# A minibinder against a DCL family protein from Massilia polaris

The starting design is a 75-residue helical minibinder that rests its first, second and fourth helices and its tail against a DCL family protein from Massilia polaris. All structures here, and all changes in binding, come from computation rather than measurement.

Target sequence: MQNYKIMTRAIELNNGRFWRTFGEVAKHFSDMLSRYSPGDEVTDSKDHEDLCALLSRYDSILDRDRPSKIGCGIKYFTKEHNTDFSWSSTGFWVHRNDGSSCDFSLKKALGPLPEK

Starting design: SNSNSELTEYEKELLELLRKALKEGNPELAVEVIDVLIETVFATDSDKLARELKKILKKYGVKEYEGIFEIEQQP

Here is the predicted structure of the unmutated complex.
């Protein structure tokens, strides 16, 4: 009697990238992260475009208590060590046109959001 | 912040379906169930569900999702 509705939410980013399942988009960005070492700039232009689109999704989820991650505009991304939790603490950082930077959570960026 | 959450009946059923699919060698069903479980982990922010899923995947040698759990643990 266990007839699951095996459904997962498709994800579409504003650059036209589309994944039919959540697992596919999560794997896409986890694979991307694994291709860089801490300290690297994201130099692949397709990765850069995908990260720009993902960060736009992050800002559209908008935590009312948090400022925009895009801020004054995206210049480039790096992969960095984040904290003293070295066993789990690398991620992408956005570097903005004004020289500021911050990390952003791929987990939050991929979080549940109704597709339009 | 759902590290103390009990697994729902739905989540338990999905985990069991995944175990069955992997044990019986049904990769098409396994991939479908993994996709739903990953989405559920992210939607509920459940550490317990993530740990159970990771344990099953490790038991059956499924390595292609290891990086997703690094993302799941991000704040």
């Amino acid at each position: 009697m266990q007839n699951y509705k095996i459904m997962t939410r498709a994800i579409e980013l504003n650059n036209g990238r589309f994944w039919r399942t959540f697992g596919e988009v999560a794997k896409h960005f986890s694979d991307m992260l694994s291709r860089y070492s801490p300290g690297d700039e994201v130099t692949d232009s397709k990765d850069h475009e995908d990260l720009c689109a993902l960060l736009s999704r992050y800002d559209s989820i908008l935590d009312r208590d948090r400022p925009s991650k895009i801020g004054c505009g995206i210049k480039y991304f790096t992969k960095e060590h984040n904290t003293d939790f070295s066993w789990s603490s690398t991620g992408f950082w956005v570097h903005r046109n004004d020289g500021s930077s911050c990390d952003f959570s791929l987990k939050k960026a991929l979080g549940p959001l109704p597709e339009k | 912040s759902n590290s103390n959450s009990e697994l729902t009946e739905y989540e338990k059923e999905l985990l069991e379906l995944l175990r069955k699919a992997l044990k019986e060698g049904n990769p098409e069903l396994a991939v479908e169930v993994i996709d739903v479980l990953i989405e559920t982990v992210f939607a509920t922010d459940s550490d317990k569900l993530a740990r159970e899923l990771k344990k099953i995947l490790k038991k059956y040698g499924v390595k292609e999702y290891e990086g997703i759990f690094e993302i799941e643990q991000q704040p």

Helix 1 of the binder lies against target Tyr4. Helix 2 runs from target Ile6 to target Phe22, and binder Asp45 just beyond it forms a salt bridge with target Lys107. Helix 4 covers target Ala26, Lys27 and Ser30, and the tail hydrogen-bonds to the target at Thr90 and from Ser105 to Lys107.

Substitutions always refer to the binder. Each variant is built on, and compared with, the parent sequence, meaning the best design up to that point.

## Around target Tyr4 and Phe22

Glu13Lys + Phe42Tyr changes a helix 1 residue lying against target Tyr4 and a helix 2 ring touching target Phe22 and Lys107. The variant scores below the parent sequence. Lys13 makes no lasting contact, while Tyr42 keeps the old partners and adds target Ala26. The binder shifts, bringing its Asp35 to the backbone of target Phe22 and Gly23 but pulling its Glu39 off target Thr8. Either the charge reversal or the added hydroxyl could be responsible.

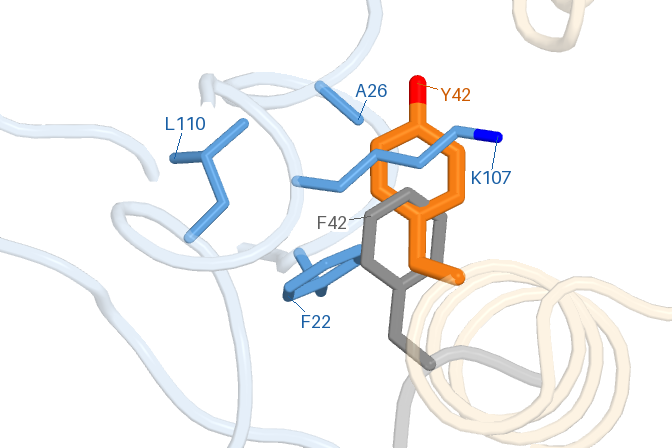
Phe42Tyr beside target Phe22, Ala26, Lys107 and Leu110, with the old side chain in gray, the new one in orange and target residues in blue. Here and below, any dashes link polar atoms that lie close in one sampled model; the text counts only contacts that most of the models share.

Leu14Ala + Glu70Ile alters a helix 1 leucine with no regular target partner and a helix 4 glutamate that only grazes target Trp87. The pair is predicted to be harmless, though no gain, and is not kept. Neither new residue holds a contact, which suggests these side chains contribute little to the interface.

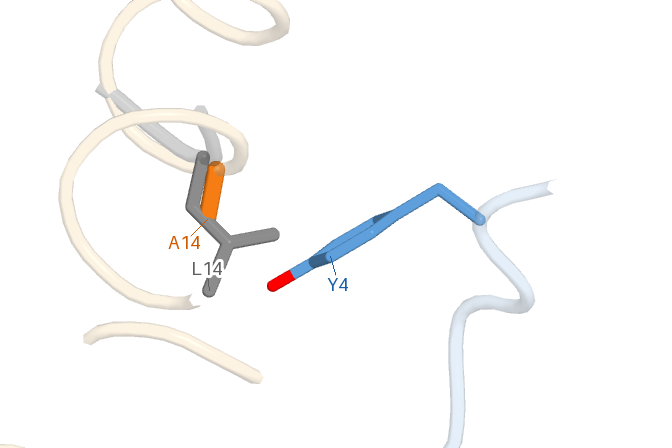
Leu14Ala near target Tyr4.

Tyr10Gly + Phe42Tyr removes the helix 1 ring resting on target Tyr4 and adds a hydroxyl to the ring beside target Phe22. This is predicted to be very damaging, and no reliable binding arrangement emerges. Glycine may weaken helix 1, but its effect cannot be separated from that of Tyr42.

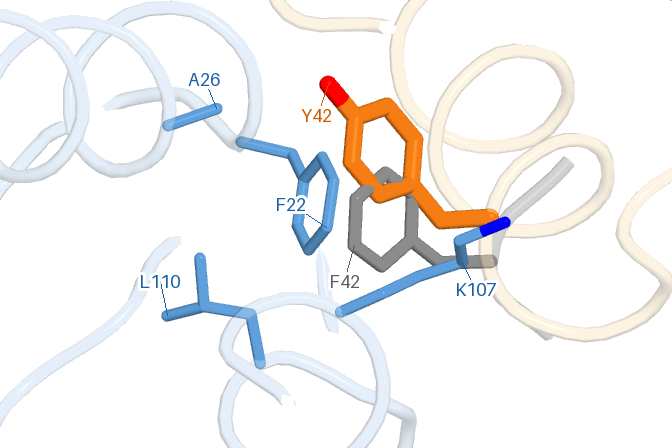
Phe42Tyr with target Phe22, Ala26, Lys107 and Leu110.

Leu14Tyr + Glu64Gln enlarges the noncontacting leucine and neutralizes a loop glutamate that lies against target Lys27. The combination is computed to be unfavorable. Tyr14 only brushes target Tyr4 and Ile6, Gln64 retains little contact with the lysine, and the binder shifts, separating its Glu39 from target Thr8. Losing a negative charge near a lysine may be part of the cost.

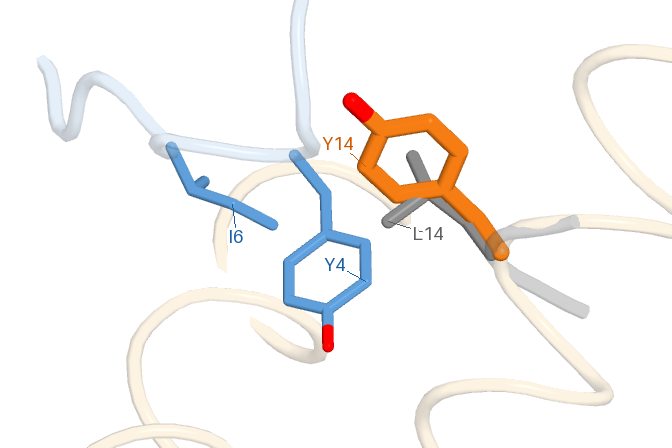
Leu14Tyr near target Tyr4 and Ile6.

Ile38Trp replaces a helix 2 side chain that sits on target Phe22. It is predicted to impair binding severely, and the binder's placement becomes uncertain. The indole is probably too large for a space bordered by target Phe22, Gly23 and Ala26.

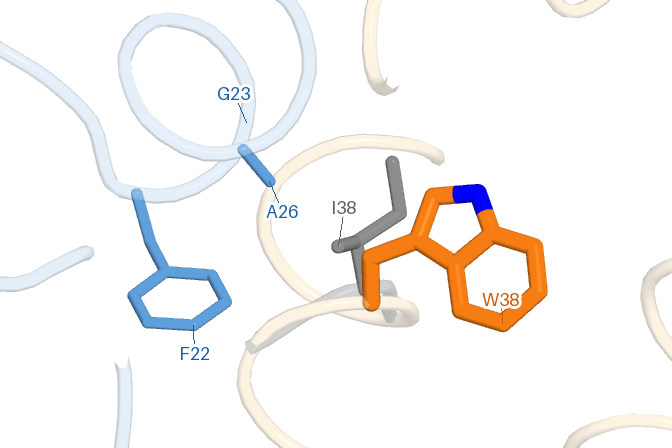
Ile38Trp, laid onto the parent's pose, with target Phe22, Gly23 and Ala26.

## Helices 2 and 4 and their flanks

Ile68Ala shortens the helix 4 residue covering target Ala26 and Lys27. The variant scores far below the parent sequence and has no dependable docked position. A methyl group likely cannot fill the space that isoleucine occupies against this target helix.

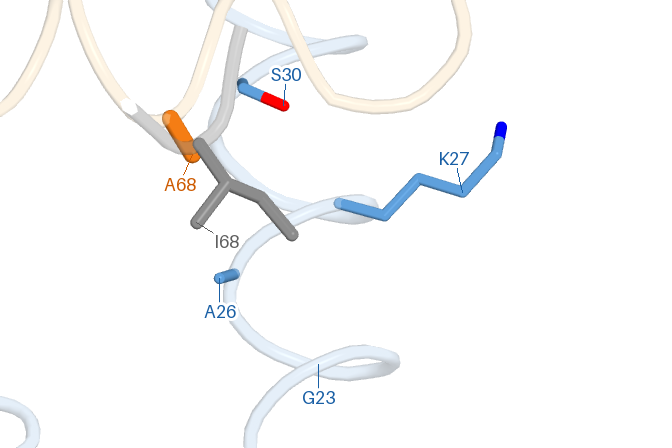
Ile68Ala facing target Gly23, Ala26, Lys27 and Ser30.

Glu39Gln + Ile71Tyr changes a glutamate that hydrogen-bonds to target Thr8 and the Arg9 backbone and touches Phe22, along with an isoleucine set among target Ser30, Leu106 and Lys107. Together they are predicted to be harmful. Gln39 keeps only target Phe22, and Tyr71 meets target Leu33 and Leu106. The binder moves, and its Gln74 loses the hydrogen bond to target Leu106. The larger ring may displace the tail, although the lost bonds at position 39 could also matter.

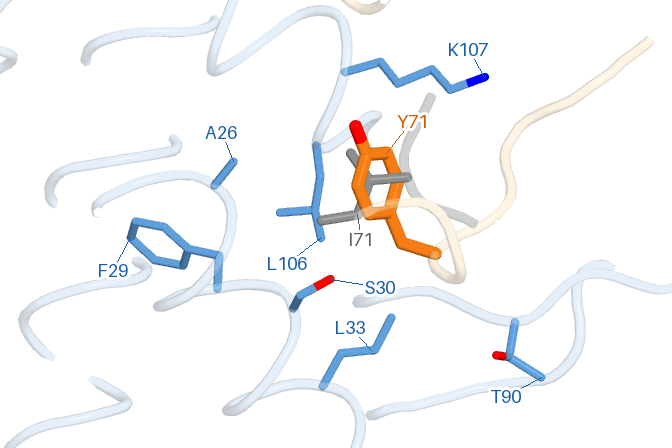
Ile71Tyr among target Ala26, Phe29, Ser30, Leu33, Thr90, Leu106 and Lys107.

Glu13Tyr + Phe42Tyr places tyrosines at the helix 1 contact with target Tyr4 and the helix 2 contact with target Phe22 and Lys107. The variant is predicted to impair binding. Tyr13 finds no stable partner, Tyr42 adds target Ala26, and the binder again slides away from target Thr8. The resemblance to Glu13Lys + Phe42Tyr points to Tyr42, but both variants also give up Glu13.

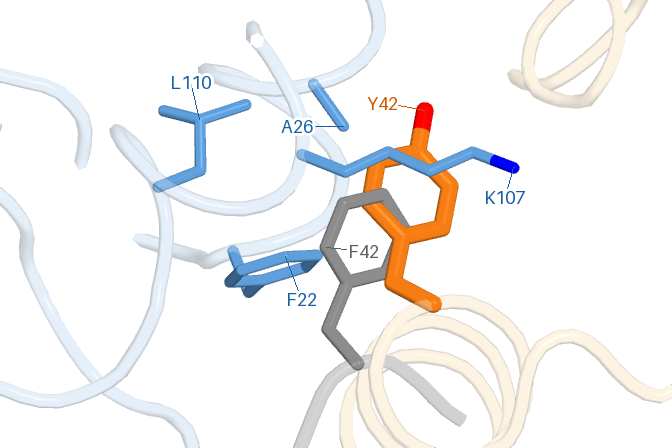
Phe42Tyr shown against target Phe22, Ala26, Lys107 and Leu110.

Gln73Val changes the residue at the end of helix 4 that leans on target Trp87. It scores below the parent sequence, and the model cannot place the binder with confidence. A short, β-branched side chain may suit neither the helix end nor the reach to the tryptophan.

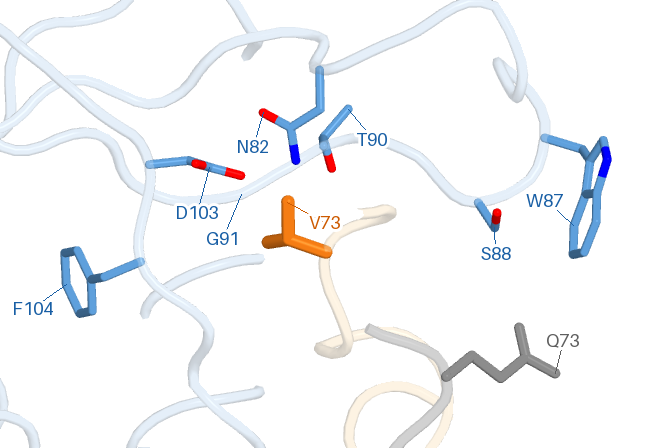
Gln73Val, superimposed on the parent's pose, near target Asn82, Trp87, Thr90 and Phe104.

Gly67Tyr adds an aromatic ring where helix 4 makes only glancing contact with target Ser30. The substitution is computed to be strongly unfavorable, with no well-defined complex. The two helices presumably pass too close here to admit such a bulky ring.

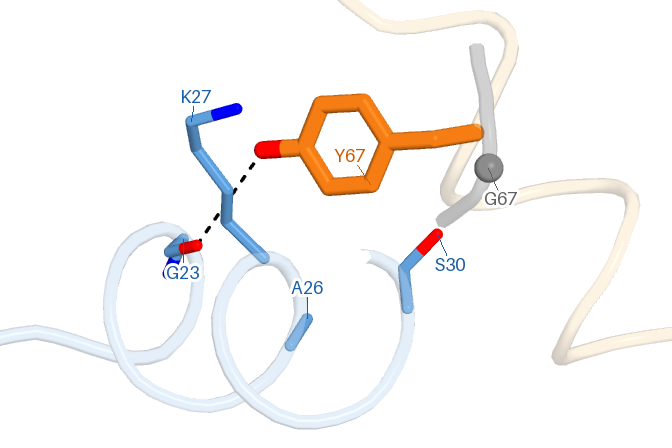
Gly67Tyr beside target Gly23, Ala26, Lys27 and Ser30.

Glu32Tyr replaces a helix 2 glutamate that lies on target Ile6. This is predicted to be damaging. Tyr32 meets target Tyr4 and Lys5 instead, and binder Val36 also loses target Ile6. The ring seems to draw the target's N-terminal segment into a less useful arrangement.

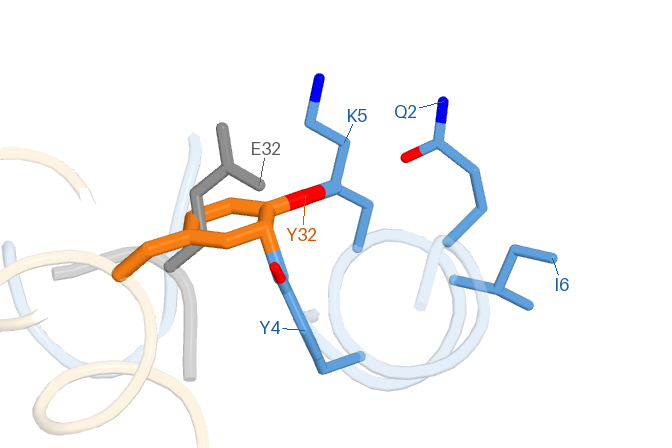
Glu32Tyr with target Gln2, Tyr4, Lys5 and Ile6.

Glu72Arg reverses the charge of a helix 4 residue whose backbone hydrogen-bonds to target Lys107. The change is predicted to be tolerated, with no clear gain, so the parent sequence stays. Arg72 only skims the lysine, while binder Ile38 picks up target Gly23. Charge at position 72 appears to matter little.

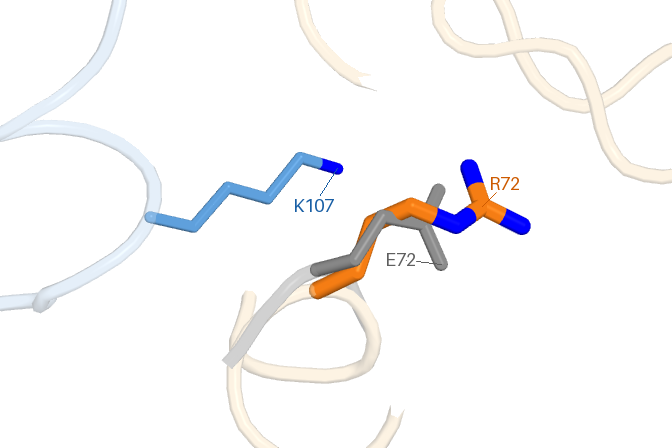
Glu72Arg next to target Lys107.

Phe42Tyr + Ile68Phe enlarges both the ring on target Phe22 and Lys107 and the isoleucine over target Ala26 and Lys27. Predicted binding is greatly impaired, and no trustworthy pose results. Crowding at the center of the interface is plausible, though neither substitution is tested alone.

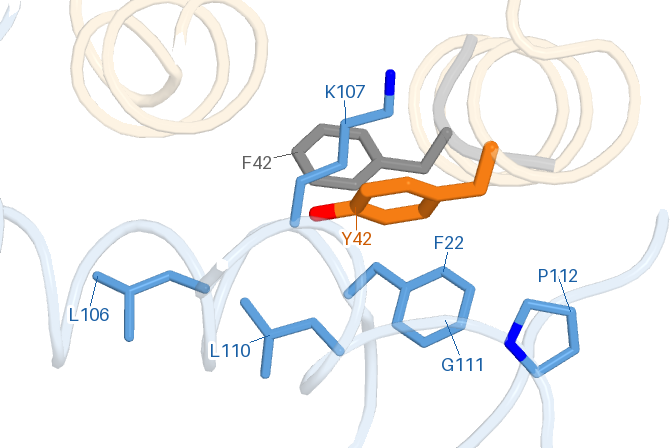
Phe42Tyr near target Phe22, Leu106, Lys107, Leu110 and Pro112.

## Helices 1 and 2 and target Lys107

Tyr10Leu + Glu72Met replaces the ring on target Tyr4 and the glutamate whose backbone bonds to target Lys107. The pair is predicted to be helpful and becomes the parent sequence. Leu10 has no persistent target contact, and Met72 touches the lysine only lightly. Elsewhere, binder Ala43 reaches target Pro112 and binder Gln74 gains a bond to the target Lys107 backbone, while binder Glu32 leaves target Ile6. The new side chains' own contacts do not explain the gain, which may be indirect.

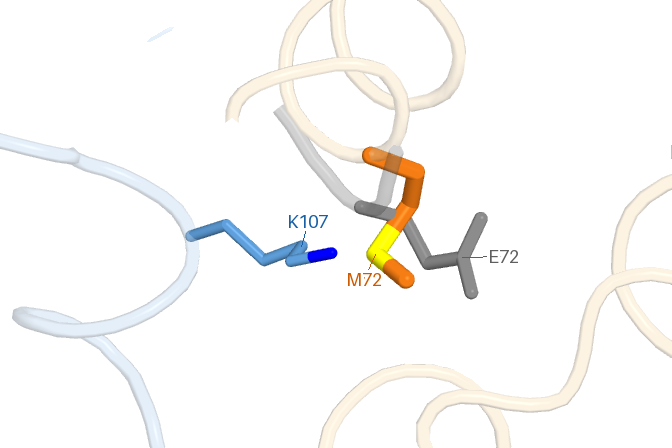
Glu72Met next to target Lys107.

Glu39Tyr + Phe42Val changes two helix 2 residues that now both touch target Phe22, with Phe42 also reaching target Lys107 and Leu110. The variant scores below the new parent sequence. Tyr39 lies against target Arg9 and Phe22, Val42 falls short of target Leu110, and binder Gln74 loses its newly gained bond. Valine may underfill this hydrophobic patch, though Tyr39 could share the cost.

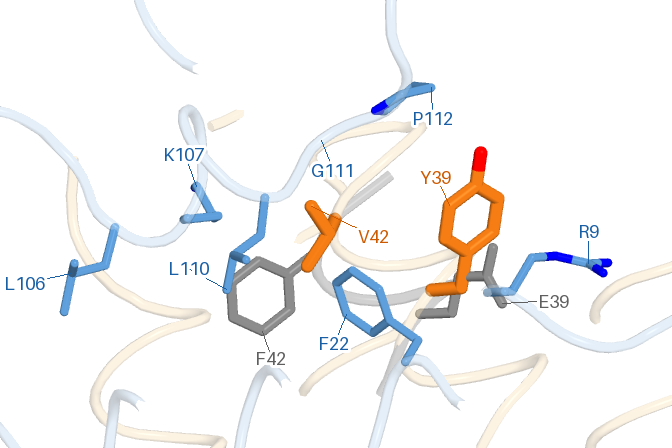
Phe42Val and Glu39Tyr with target Arg9, Phe22, Lys107 and Leu110.

Pro27Ala + Val31Lys alters two early helix 2 residues, neither in steady contact with the target. It is computed to be neutral and is not carried forward. The replacements stay clear of the target too, which likely explains the result, and the loss of binder Ala43's contact with target Pro112 has no evident cost.

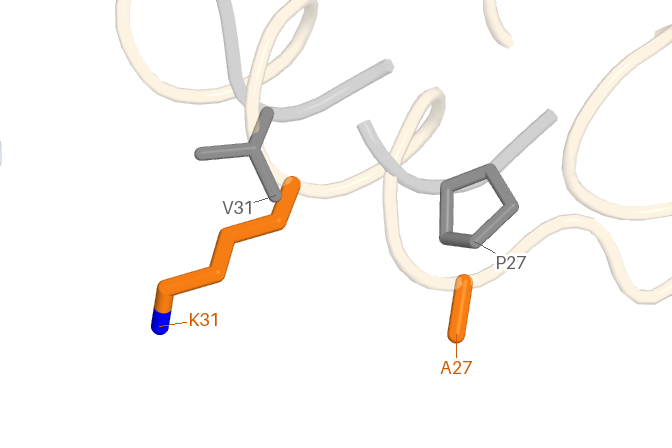
Val31Lys and Pro27Ala, with no target residue close enough to be drawn.

## Target Ser30 to Ser34, Met7 and Trp87

Gly67Asn puts a small amide at the helix 4 position that grazes target Ser30. It is predicted to improve binding, and the variant becomes the parent sequence. Asn67 fits against target Ser30 and Asp31 and hydrogen-bonds to target Asp31 and Ser34. The backbone of binder Ile68 also bonds to target Ser30, and binder Ile38 reaches target Gly23. Unlike tyrosine, asparagine appears compact enough for the gap, and its amide suits these polar neighbors.

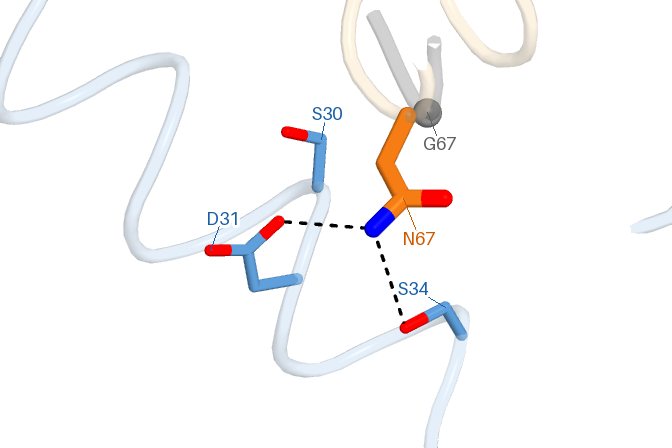
Gly67Asn with target Ser30, Asp31 and Ser34.

Glu39Ile + Gln73Lys replaces a glutamate that now touches target Met7, Thr8 and Phe22 and bonds to the Thr8 backbone, plus a glutamine that no longer has a steady partner. The combination is predicted to be advantageous and is adopted as the parent sequence. Ile39 nestles against target Met7 and Phe22, and the Lys73 backbone hydrogen-bonds to target Trp87. Binder Glu32 and Asp35 form salt bridges with target Arg9, and Asp35 trades target Thr21 for the Gly23 backbone. Isoleucine plausibly suits its nonpolar neighbors and may leave the arginine free to pair elsewhere, but either substitution could supply the gain.

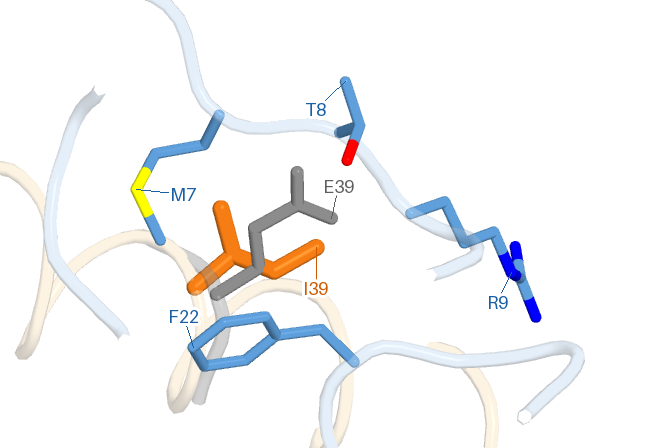
Glu39Ile with target Met7, Thr8, Arg9 and Phe22.

Asn67Gln + Met72Gln lengthens the amide bonded to target Asp31 and Ser34 and replaces the methionine now resting on target Lys107. This is predicted to be very harmful, so the parent sequence is retained. Gln67 touches target Ser30 and Ser34 without the hydrogen bonds, and the Gln72 backbone bonds to target Lys107. Binder Phe42 loses target Ala26, and binder Asp45 no longer lies against target Lys107. The extra methylene probably misplaces the amide at 67, although Gln72 may contribute.

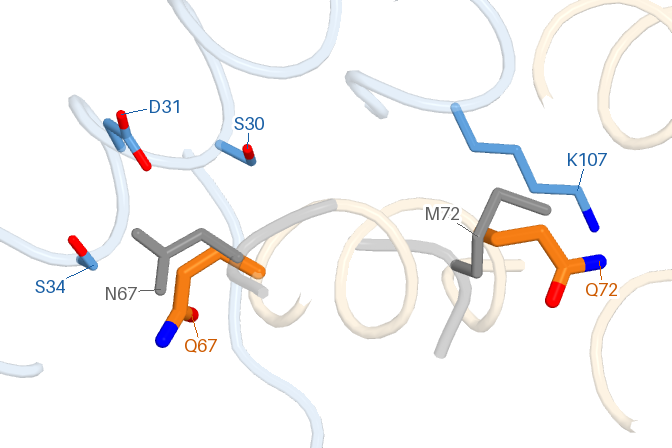
Asn67Gln and Met72Gln with target Ser30, Asp31, Ser34 and Lys107.

## The whole interface

The best design carries Tyr10Leu + Glu39Ile + Gly67Asn + Glu72Met + Gln73Lys. It scores far above the starting design, and its interface is predicted with confidence.

Final design: SNSNSELTELEKELLELLRKALKEGNPELAVEVIDVLIITVFATDSDKLARELKKILKKYGVKEYENIFEIMKQP

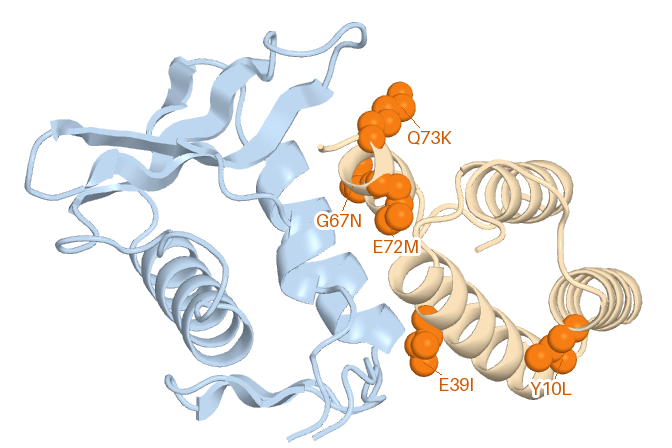
The final complex, with the target in pale blue, the binder in pale orange and side chains that differ from the start as orange spheres.

The predictions favor a closely fitted hydrophobic center. Binder Ile38, Ile39 and Phe42 gather around target Phe22, with Ile39 extending to target Met7 and Phe42 to target Ala26 and Leu110. Binder Ile68 covers target Ala26 and Lys27, and Ile71 meets target Ser30 and Leu106. Size appears critical, since tryptophan at 38 and alanine at 68 are each predicted to be very damaging. Variants containing Tyr39, Tyr42, Val42, Phe68 or Tyr71 also score lower, though each includes a second substitution.

Around that center, the predictions favor well-placed polar groups. The clearest single gain is asparagine at binder position 67, facing target Asp31 and Ser34, where tyrosine is strongly disfavored and glutamine is suspect. Acidic binder residues at 32 and 35 pair with target Arg9, and those at 45 and 64 sit by target Lys107 and Lys27. Tyrosine at 32 is disfavored.

Toward the tail, the favored design has methionine at 72 and a long side chain at 73, where valine is best avoided. Binder residues 73 to 75 hydrogen-bond to target Trp87, Thr90 and Ser105 to Lys107, largely through backbone atoms. Helix 1 ends with no steady target contact, so the predicted interface rests on helices 2 and 4, the adjoining loops and the tail.